# Fitting a nanobody to a DUF4423 domain-containing protein

The nanobody covered a largely helical surface of its target, a DUF4423 domain-containing protein from unclassified Bdellovibrionales. There, nonpolar side chains lay among charged and polar ones. All structures and changes in binding described here came from computation, not experiment.

Target sequence: MRDGILVIERMVLESLFKKEKNLMEMERDTGLDAGILKNILSNFMMDNLIKYQRGIYSLNKNEIMGKLKKINDKKQIKEEVSELFTSMINEYFKKIEPDKKNVDLKVRKIWLTPSEEKIFNTYLINLDTFMKNIEQDRKIHPKNEKLKEKKVFIWGATDYSTIANGCLQAI

Starting nanobody: QVQLVETGGGLVQPGGSLRLSCTASGFNDFVFFMTWYRQAPGKQRELVAVISVSNNGTNYTDSVRGRFTISRDNTKNMVYLQMNSLKPEDTAVYYCNVVAGESWGQGTQVTVSS

Structure prediction before any mutation:
């Protein structure tokens, strides 16, 4: 049994943290295909992390607590974030069909004055605040509108020299 | 980095209640779970309760299930542990943590004693 988990495995685990459920509910909650779900659930059952009873999957509550220590560790989190970013890059470069969903991916390398950098950082803070306000509003407003899909946003900014030095050290 | 401050501990009689609070500063949005641990004298630190940041799902170790409730306030970057029906066995220093293996705060002492 490996210490870490894949992103799609974390999605399944988080779904069962919310509540126990059947396969169809899990498909709806995760957006994952039933075949993929059954494979992940089978592996979790082999590791004694989940139970299956009368069509319902649930956490093996004491066993999962030990696993959570391992998967909530800094190294594992770094690996999962890297996996998400790699998947986003792959999706961006994948496609053909005009009506397919596109990943929006941008790379900007730009010189900034100190005052421009301050303004830029304010935009980043405002974006983060907007998303937090959506989460807060969800708790207050009734569930009349359908949620369409879970969106993933990844952004960051730093000095180009910092990133370039990291690349040199990897050689 | 993340700095964690635990408060709300104290001395309480068996059957009593306490509410612990944890303020996280320097919080990074890549955190998936927020947790409470406890460490009794001479024992290893044990995970007590966990809450998922993405959907507020919770889980607990068996010894506290039904008595303790973990919750959070995303707008204040706070996590709470409501502790009811306290037993002498719950006596420990309680720590919150947002990433396992990171630095720990001072914790807050909970003592359940007549």
């Amino acid at each position: 049994m490996r210490d870490g988990i894949l992103v799609i495995e974390r999605m399944v685990l988080e779904s069962l943290f919310k509540k126990e459920k059947n396969l169809m509910e899990m498909e709806r909650d995760t957006g994952l295909d039933a075949g993929i779900l059954k494979n992940i659930l089978s592996n979790f059952m082999m590791d004694n992390l989940i139970k299956y009873q009368r069509g319902i999957y649930s956490l093996n509550k004491n066993e999962i607590m030990g696993k959570l220590k391992k998967i909530n560790d800094k190294k594992q989190i770094k690996e999962e974030v890297s996996e998400l970013f790699t998947s986003m890059i792959n999706e961006y470069f994948k496609k053909i069909e005009p009506d397919k969903k596109n990943v929006d991916l941008k790379v900007r390398k730009i010189w900034l004055t100190p005052s421009e950098e301050k303004i830029f950082n304010t935009y980043l803070i405002n974006l983060d605040t907007f998303m937090k306000n959506i989460e807060q509003d969800r708790k207050i407003h009734p569930k009349n509108e359908k949620l369409k899909e879970k969106k993933v946003f990844i952004w960051g900014a730093t000095d180009y020299s910092t990133i370039a030095n990291g690349c040199l050290q990897a050689i | 980095q993340v700095q964690l401050v635990e408060t709300g501990g104290g001395l309480v009689q068996p059957g009593g209640s306490l509410r612990l609070s944890c303020t996280a500063s320097g919080f990074n949005d890549f955190v998936f779970f927020m947790t409470w641990y406890r460490q009794a004298p001479g024992k290893q630190r044990e995970l007590v309760a966990v809450i998922s940041v993405s959907n507020n799902g919770t889980n607990y170790t068996d010894s506290v299930r039904g008595r303790f409730t973990i919750s959070r306030d995303n707008t204040k970057n706070m996590v709470y542990l409501q502790m009811n029906s306290l037993k002498p066995e719950d006596t420990a220093v309680y720590y919150c943590n947002v990433v396992a293996g990171e630095s720990w705060g001072q914790g807050t002492q909970v003592t359940v004693s007549s």

Residues are numbered sequentially along each chain, not by an antibody scheme. Every replacement was in the nanobody, and each mutant was built from and compared with the best design so far, called the working design.

## 1. Asp29→Ile/Gly57→Val/Asn59→Gly/Glu102→Asp

This mutant came out far behind the starting design in the prediction. It had no reliable pose, so its contacts were unknown. In CDR2, Asn59 had rested against the target's Phe17 and Met65 and hydrogen-bonded to the Lys61 backbone. Losing that side chain may have hurt, but the other replacements could not be excluded.

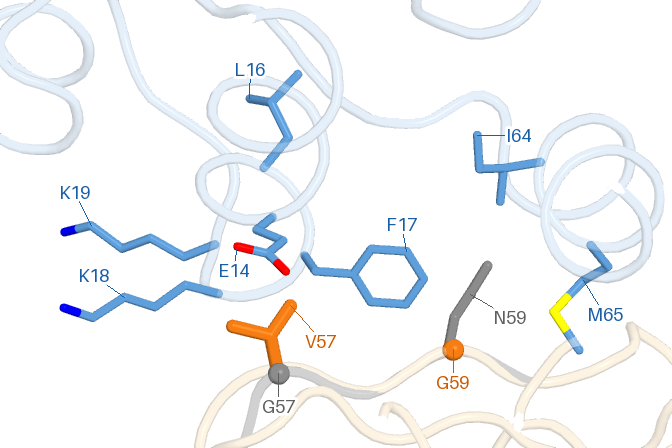
Asn59→Gly and Gly57→Val overlaid on the earlier pose near target Phe17, Lys18 and Met65, with old side chains gray, new ones orange and target residues blue. The close-ups each come from a single predicted structure, whose polar contacts are dashed; a bond that most other predictions lack is treated as absent in the text.

## 2. Phe32→Leu/Gly57→Ser

The prediction put this pair far behind, without a dependable binding position. Phe32 in CDR1 had lain against the target's Arg10 and Ile77, while Gly57 had only grazed Phe17 and Lys18. Which replacement mattered was unclear.

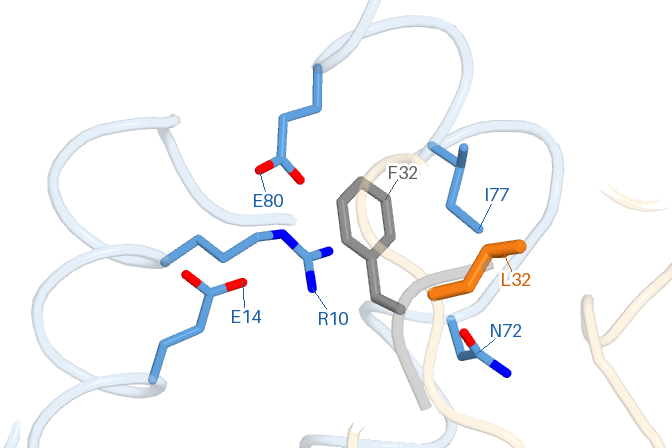
Phe32→Leu beside target Arg10, Ile77 and Glu80.

## 3. Phe30→Ile/Ser52→Leu/Ser54→Asp/Glu102→Asp

These replacements came out ahead in the prediction and entered the working design. In CDR2, Leu52 reached the target's Glu14 and Phe17, where serine had made no lasting contact. Asp54 traded a hydrogen bond to Glu14 for a salt bridge to the target's Lys150, although it sat near Glu14's negative charge.

Ile30 kept CDR1's contacts with the target's Ile77 and Val81, whereas Asp102 in CDR3 lost the salt bridge to Lys74. The added nonpolar contact and new charge pair plausibly outweighed that loss, though neither was tested alone.

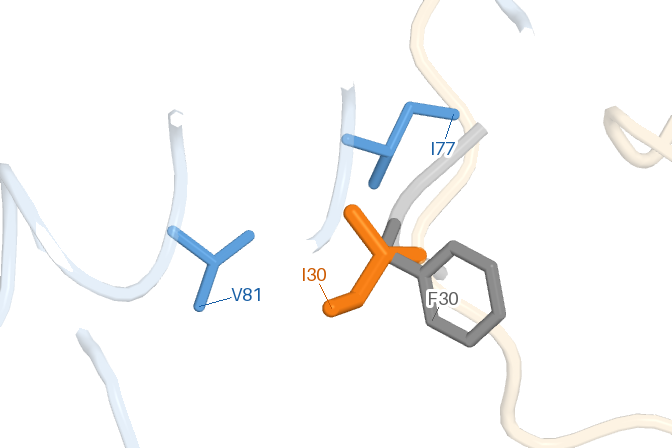
Phe30→Ile beside target Ile77 and Val81.

## 4. Phe32→Val/Leu52→Ile

Predicted binding stayed about level, and the working design was retained. Val32 still met the target's Arg10 and Ile77, and Ile52 still met Glu14 and Phe17. Branched nonpolar side chains apparently served at both positions, at least together.

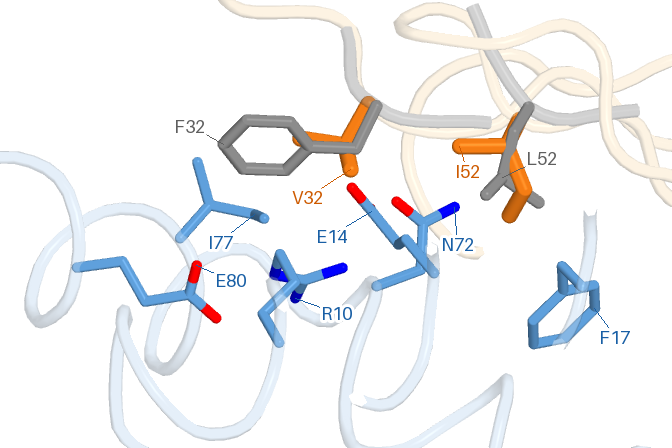
Phe32→Val and Leu52→Ile among target Arg10, Glu14, Phe17 and Ile77.

## 5. Ile30→Glu/Phe33→Tyr/Leu52→Asn/Thr58→Asp

This combination fell far behind in the prediction and yielded no trustworthy pose. Ile30, Phe33 and Leu52 had touched nonpolar target residues, including Val81, Leu68 and Phe17, respectively. Polar groups there would probably shed water without finding compensating partners.

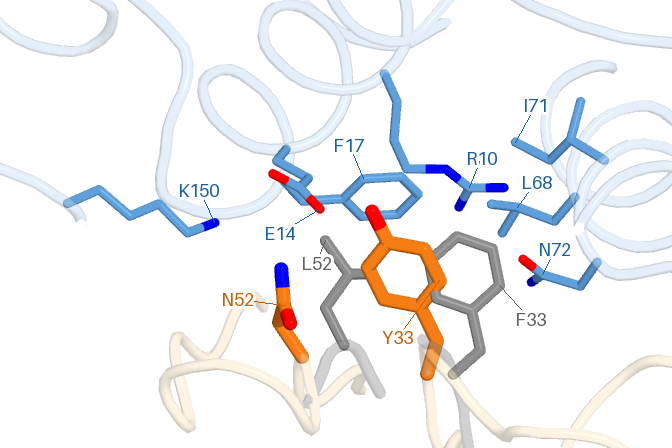
Phe33→Tyr and Leu52→Asn near target Phe17, Leu68 and Asn72.

## 6. Phe33→Gln/Gly57→His

In the prediction this mutant finished far behind, and its placement was uncertain. Phe33 in CDR1 had covered the target's Leu68, Ile71 and Asn72. Glutamine's amide may have suited that mostly nonpolar patch poorly, although histidine near the target's Phe17 could also have contributed.

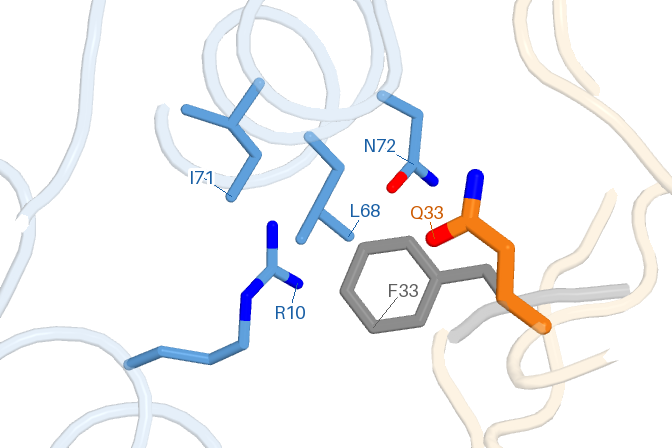
Phe33→Gln overlaid on the earlier pose near target Leu68, Ile71 and Asn72.

## 7. Phe33→Leu/Asn56→Asp

The pair came out far ahead in the prediction and was carried forward. Leu33 gave up the target's Ile71 but kept Leu68 and Asn72, preserving a nonpolar contact with less bulk. In CDR2, Asn56 had only brushed the target's Lys139, whereas Asp56 formed a salt bridge with it. This was the most visible gain, even with the nanobody's positive Arg72 now nearby, but the two contributions could not be separated.

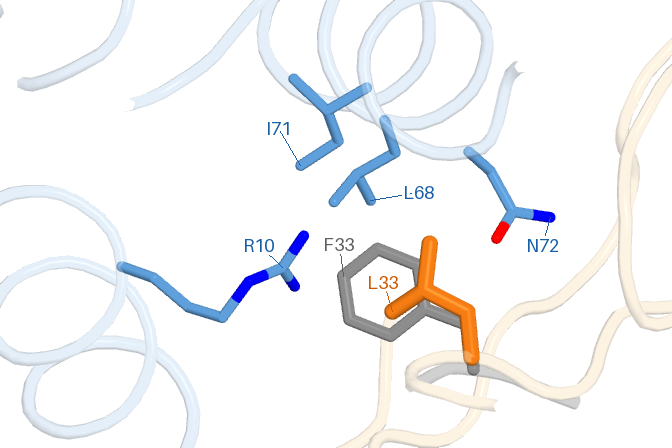
Phe33→Leu beside target Leu68, Ile71 and Asn72.

## 8. Ile30→Leu/Leu33→Glu

These replacements left the mutant far behind in the prediction. Glu33 hydrogen-bonded to the target's Asn72 but lost Leu68, and one bond probably could not pay for placing a charge beside that nonpolar surface. CDR1 also loosened elsewhere: Leu30 merely skimmed the target's Ile77, and positions 30 and 32 both lost Val81.

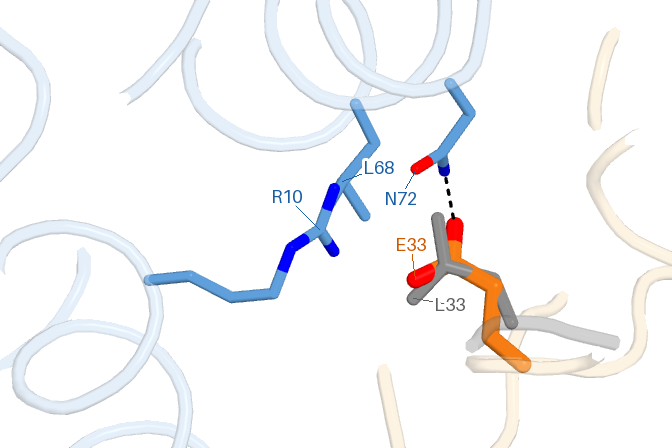
Leu33→Glu near target Arg10, Leu68 and Asn72.

## 9. Phe32→Trp/Leu52→Asp/Asn59→Ser/Ala100→Leu

The prediction placed this mutant behind the working design. Asp52 still touched the target's Phe17 but brought another negative charge toward Glu14, a likely source of repulsion. Trp32, despite its size, lost the target's Val81, and Ser59 lost Lys61 and Met65. In CDR3, Leu100 reached the target's Lys74 and Ile77 but lacked alanine's backbone hydrogen bond to Asn72.

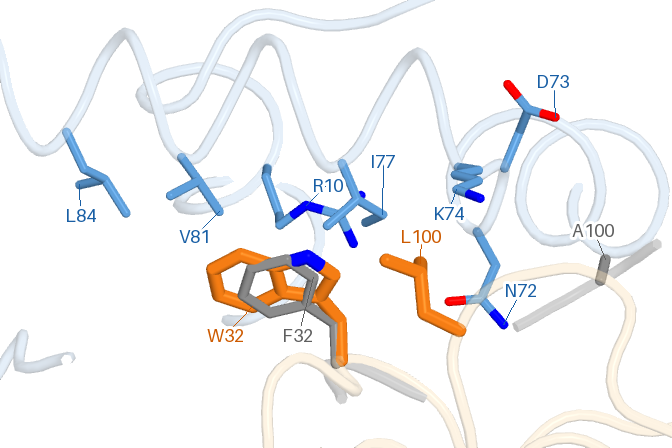
Phe32→Trp and Ala100→Leu near target Arg10, Lys74, Ile77 and Val81.

## 10. Phe32→Leu/Asp54→Asn

Here the predicted result was behind. Leu32 kept the target's Arg10 but lost Ile77 and Val81. Since valine had maintained the Ile77 contact in mutant 4, smaller size alone did not explain this. Neutral Asn54 hydrogen-bonded to the target's Glu14 but gave up the Lys150 salt bridge, possibly a poor exchange.

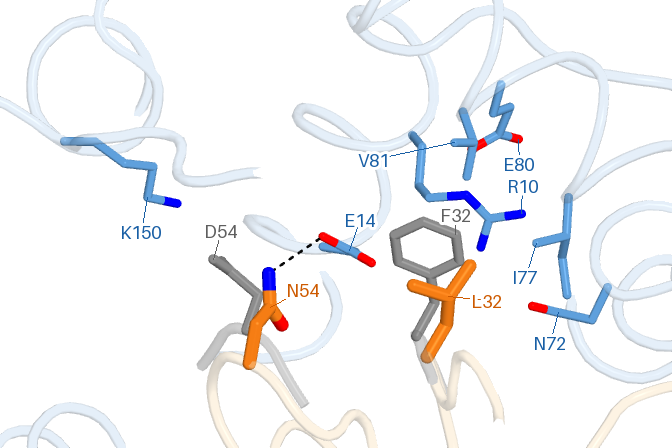
Phe32→Leu and Asp54→Asn near target Arg10, Glu14, Ile77 and Lys150.

## 11. Leu33→Tyr/Asn55→Asp/Val99→Ser/Ala100→Pro

This mutant ended far behind in the prediction, although Tyr33 kept the target's Leu68 and Asn72 and added a hydrogen bond to Arg10. Asp55 lost asparagine's bond to the target's Glu14 backbone and hardly reached Lys18. In CDR3, Ser99 lost valine's contacts with the target's Lys74 and Ile77. Pro100 touched Ile77 but lost the backbone bond to Asn72, perhaps because proline has no amide hydrogen to donate.

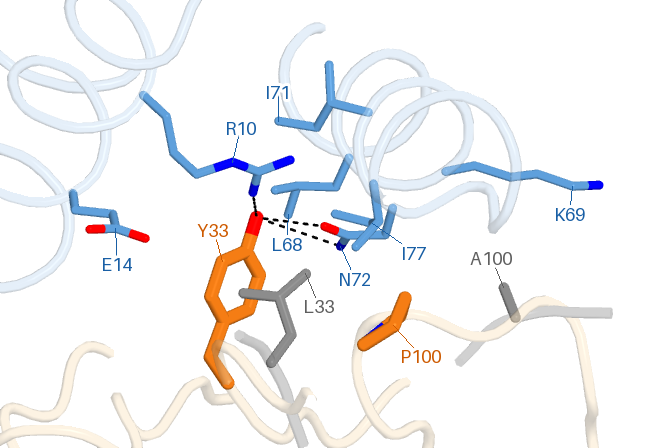
Leu33→Tyr and Ala100→Pro near target Arg10, Leu68, Asn72 and Ile77.

## 12. Leu33→Phe/Asp54→Ser/Val98→Trp/Val99→Pro

With these replacements, the mutant came out behind in the prediction. Phe33 touched the same target residues as leucine. Ser54, like Asn54 before it, exchanged the target's Lys150 for a hydrogen bond to Glu14. Trp98 and Pro99 made no persistent contacts, whereas the valines had engaged the target's Asn72, Lys74 and Ile77. Either the lost charge pair or the loosened CDR3 could have been responsible.

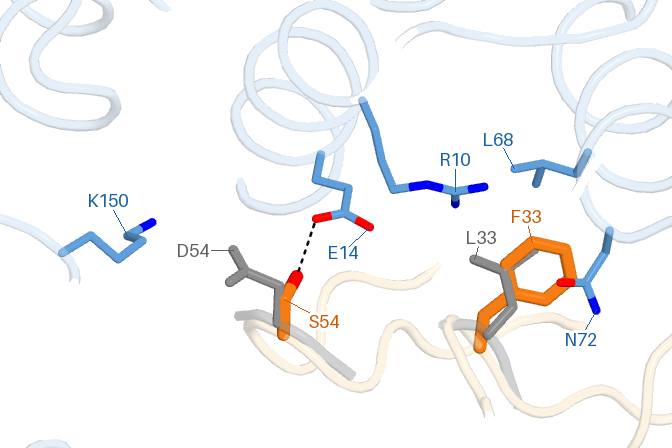
Leu33→Phe and Asp54→Ser near target Glu14, Leu68, Asn72 and Lys150.

## 13. Asn28→Tyr/Leu33→Asn/Asn59→Lys/Ala100→His

The prediction ranked this set far behind and found no convincing pose. Asn33 put a polar group where leucine had met the target's Leu68, and Lys59 introduced a positive charge where asparagine had contacted Lys61. Both were plausible liabilities. Asn28 had made no regular contact, so its replacement was hard to interpret.

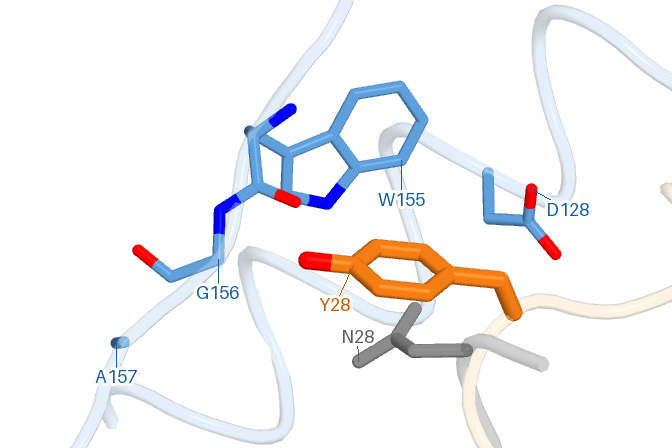
Asn28→Tyr overlaid on the earlier pose near target Asp128 and Trp155.

## 14. Asn28→Ile/Ile30→Trp/Leu52→Lys/Thr58→Leu

Far behind in the prediction, this mutant could not be placed reliably. Tryptophan may have crowded the spot where Ile30 met the target's Val81. Lys52 might have paired with the target's Glu14, but it also put a charge where leucine had covered Phe17. Without a pose, these explanations remained conjectures.

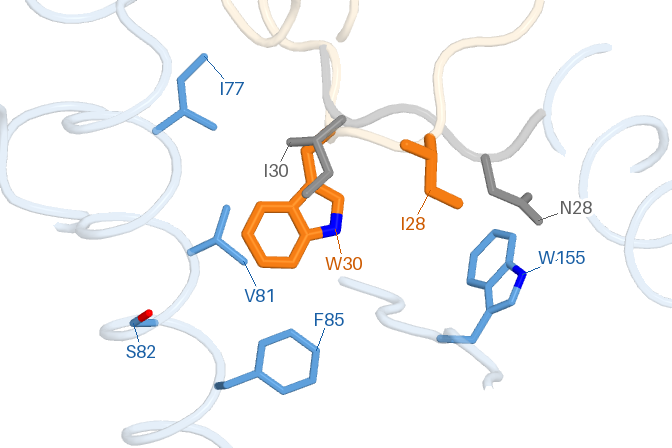
Ile30→Trp and Asn28→Ile near target Ile77, Val81, Phe85 and Trp155.

## 15. Asn55→Val/Gly57→Met

This pair moved ahead in the prediction and became the working design. Val55 surrendered the hydrogen bond to the target's Glu14 backbone but lay against Glu14 and Lys18. Met57 settled onto the target's Phe17 and Lys18, where glycine had offered almost nothing. Nearby, Leu52 exchanged Glu14 for the target's Leu68, and the nanobody's Val50 and Thr61 gained Met65.

Broader nonpolar contact probably explained the gain, since even lysine and glutamate offer hydrocarbon stems. Valine, serine and histidine at 57 had appeared only in mutants predicted to fall far behind, so methionine's flexible reach may have mattered, though none was tested alone.

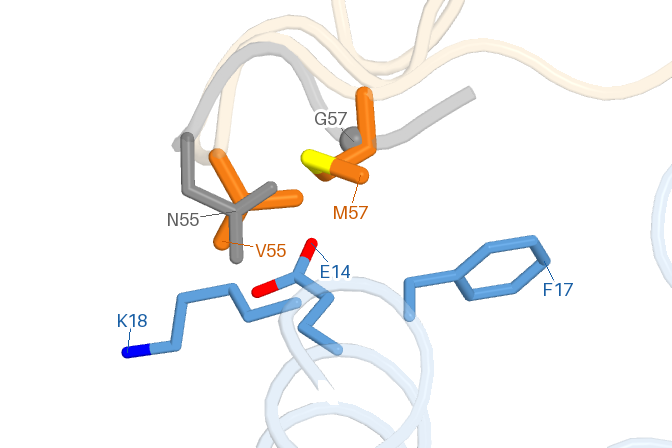
Asn55→Val and Gly57→Met beside target Glu14, Phe17 and Lys18.

## What the target favored

Mutant 15 was the best design overall, far ahead of the start in the prediction and with a confidently modelled interface. It combined the replacements from mutants 3, 7 and 15.

Final nanobody: QVQLVETGGGLVQPGGSLRLSCTASGFNDIVFLMTWYRQAPGKQRELVAVILVDVDMTNYTDSVRGRFTISRDNTKNMVYLQMNSLKPEDTAVYYCNVVAGDSWGQGTQVTVSS

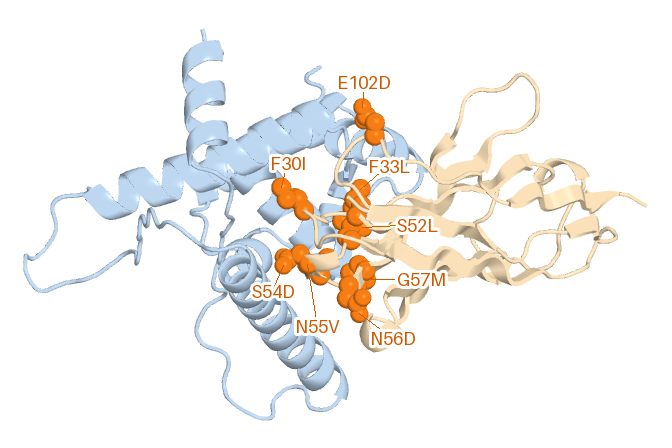
The final complex, with the target pale blue, the nanobody pale orange and side chains differing from the start as orange spheres.

The predictions favored a nonpolar center. In CDR1, Ile30 and Phe32 covered the target's Val81, with Phe32 also reaching Arg10 and Ile77, while Leu33 met Leu68. In CDR2, Leu52, Val55 and Met57 spread over the target's Phe17, Leu68 and the Glu14 and Lys18 side chains. Val50 and framework Leu47 covered the target's Met65.

Around this center, the predictions favored specific polar partners: Asp54 for the target's Lys150, Asp56 for Lys139, and Asn59 for the Lys61 backbone.

They weighed against polar or charged replacements at nanobody positions 30, 33 and 52, tryptophan at 30 or 32, leucine at 32, and proline at 99 or 100. Losing Asp54 or Asn59 also accompanied poorer predicted binding. Because every mutant carried several replacements, these preferences were inferences from combinations.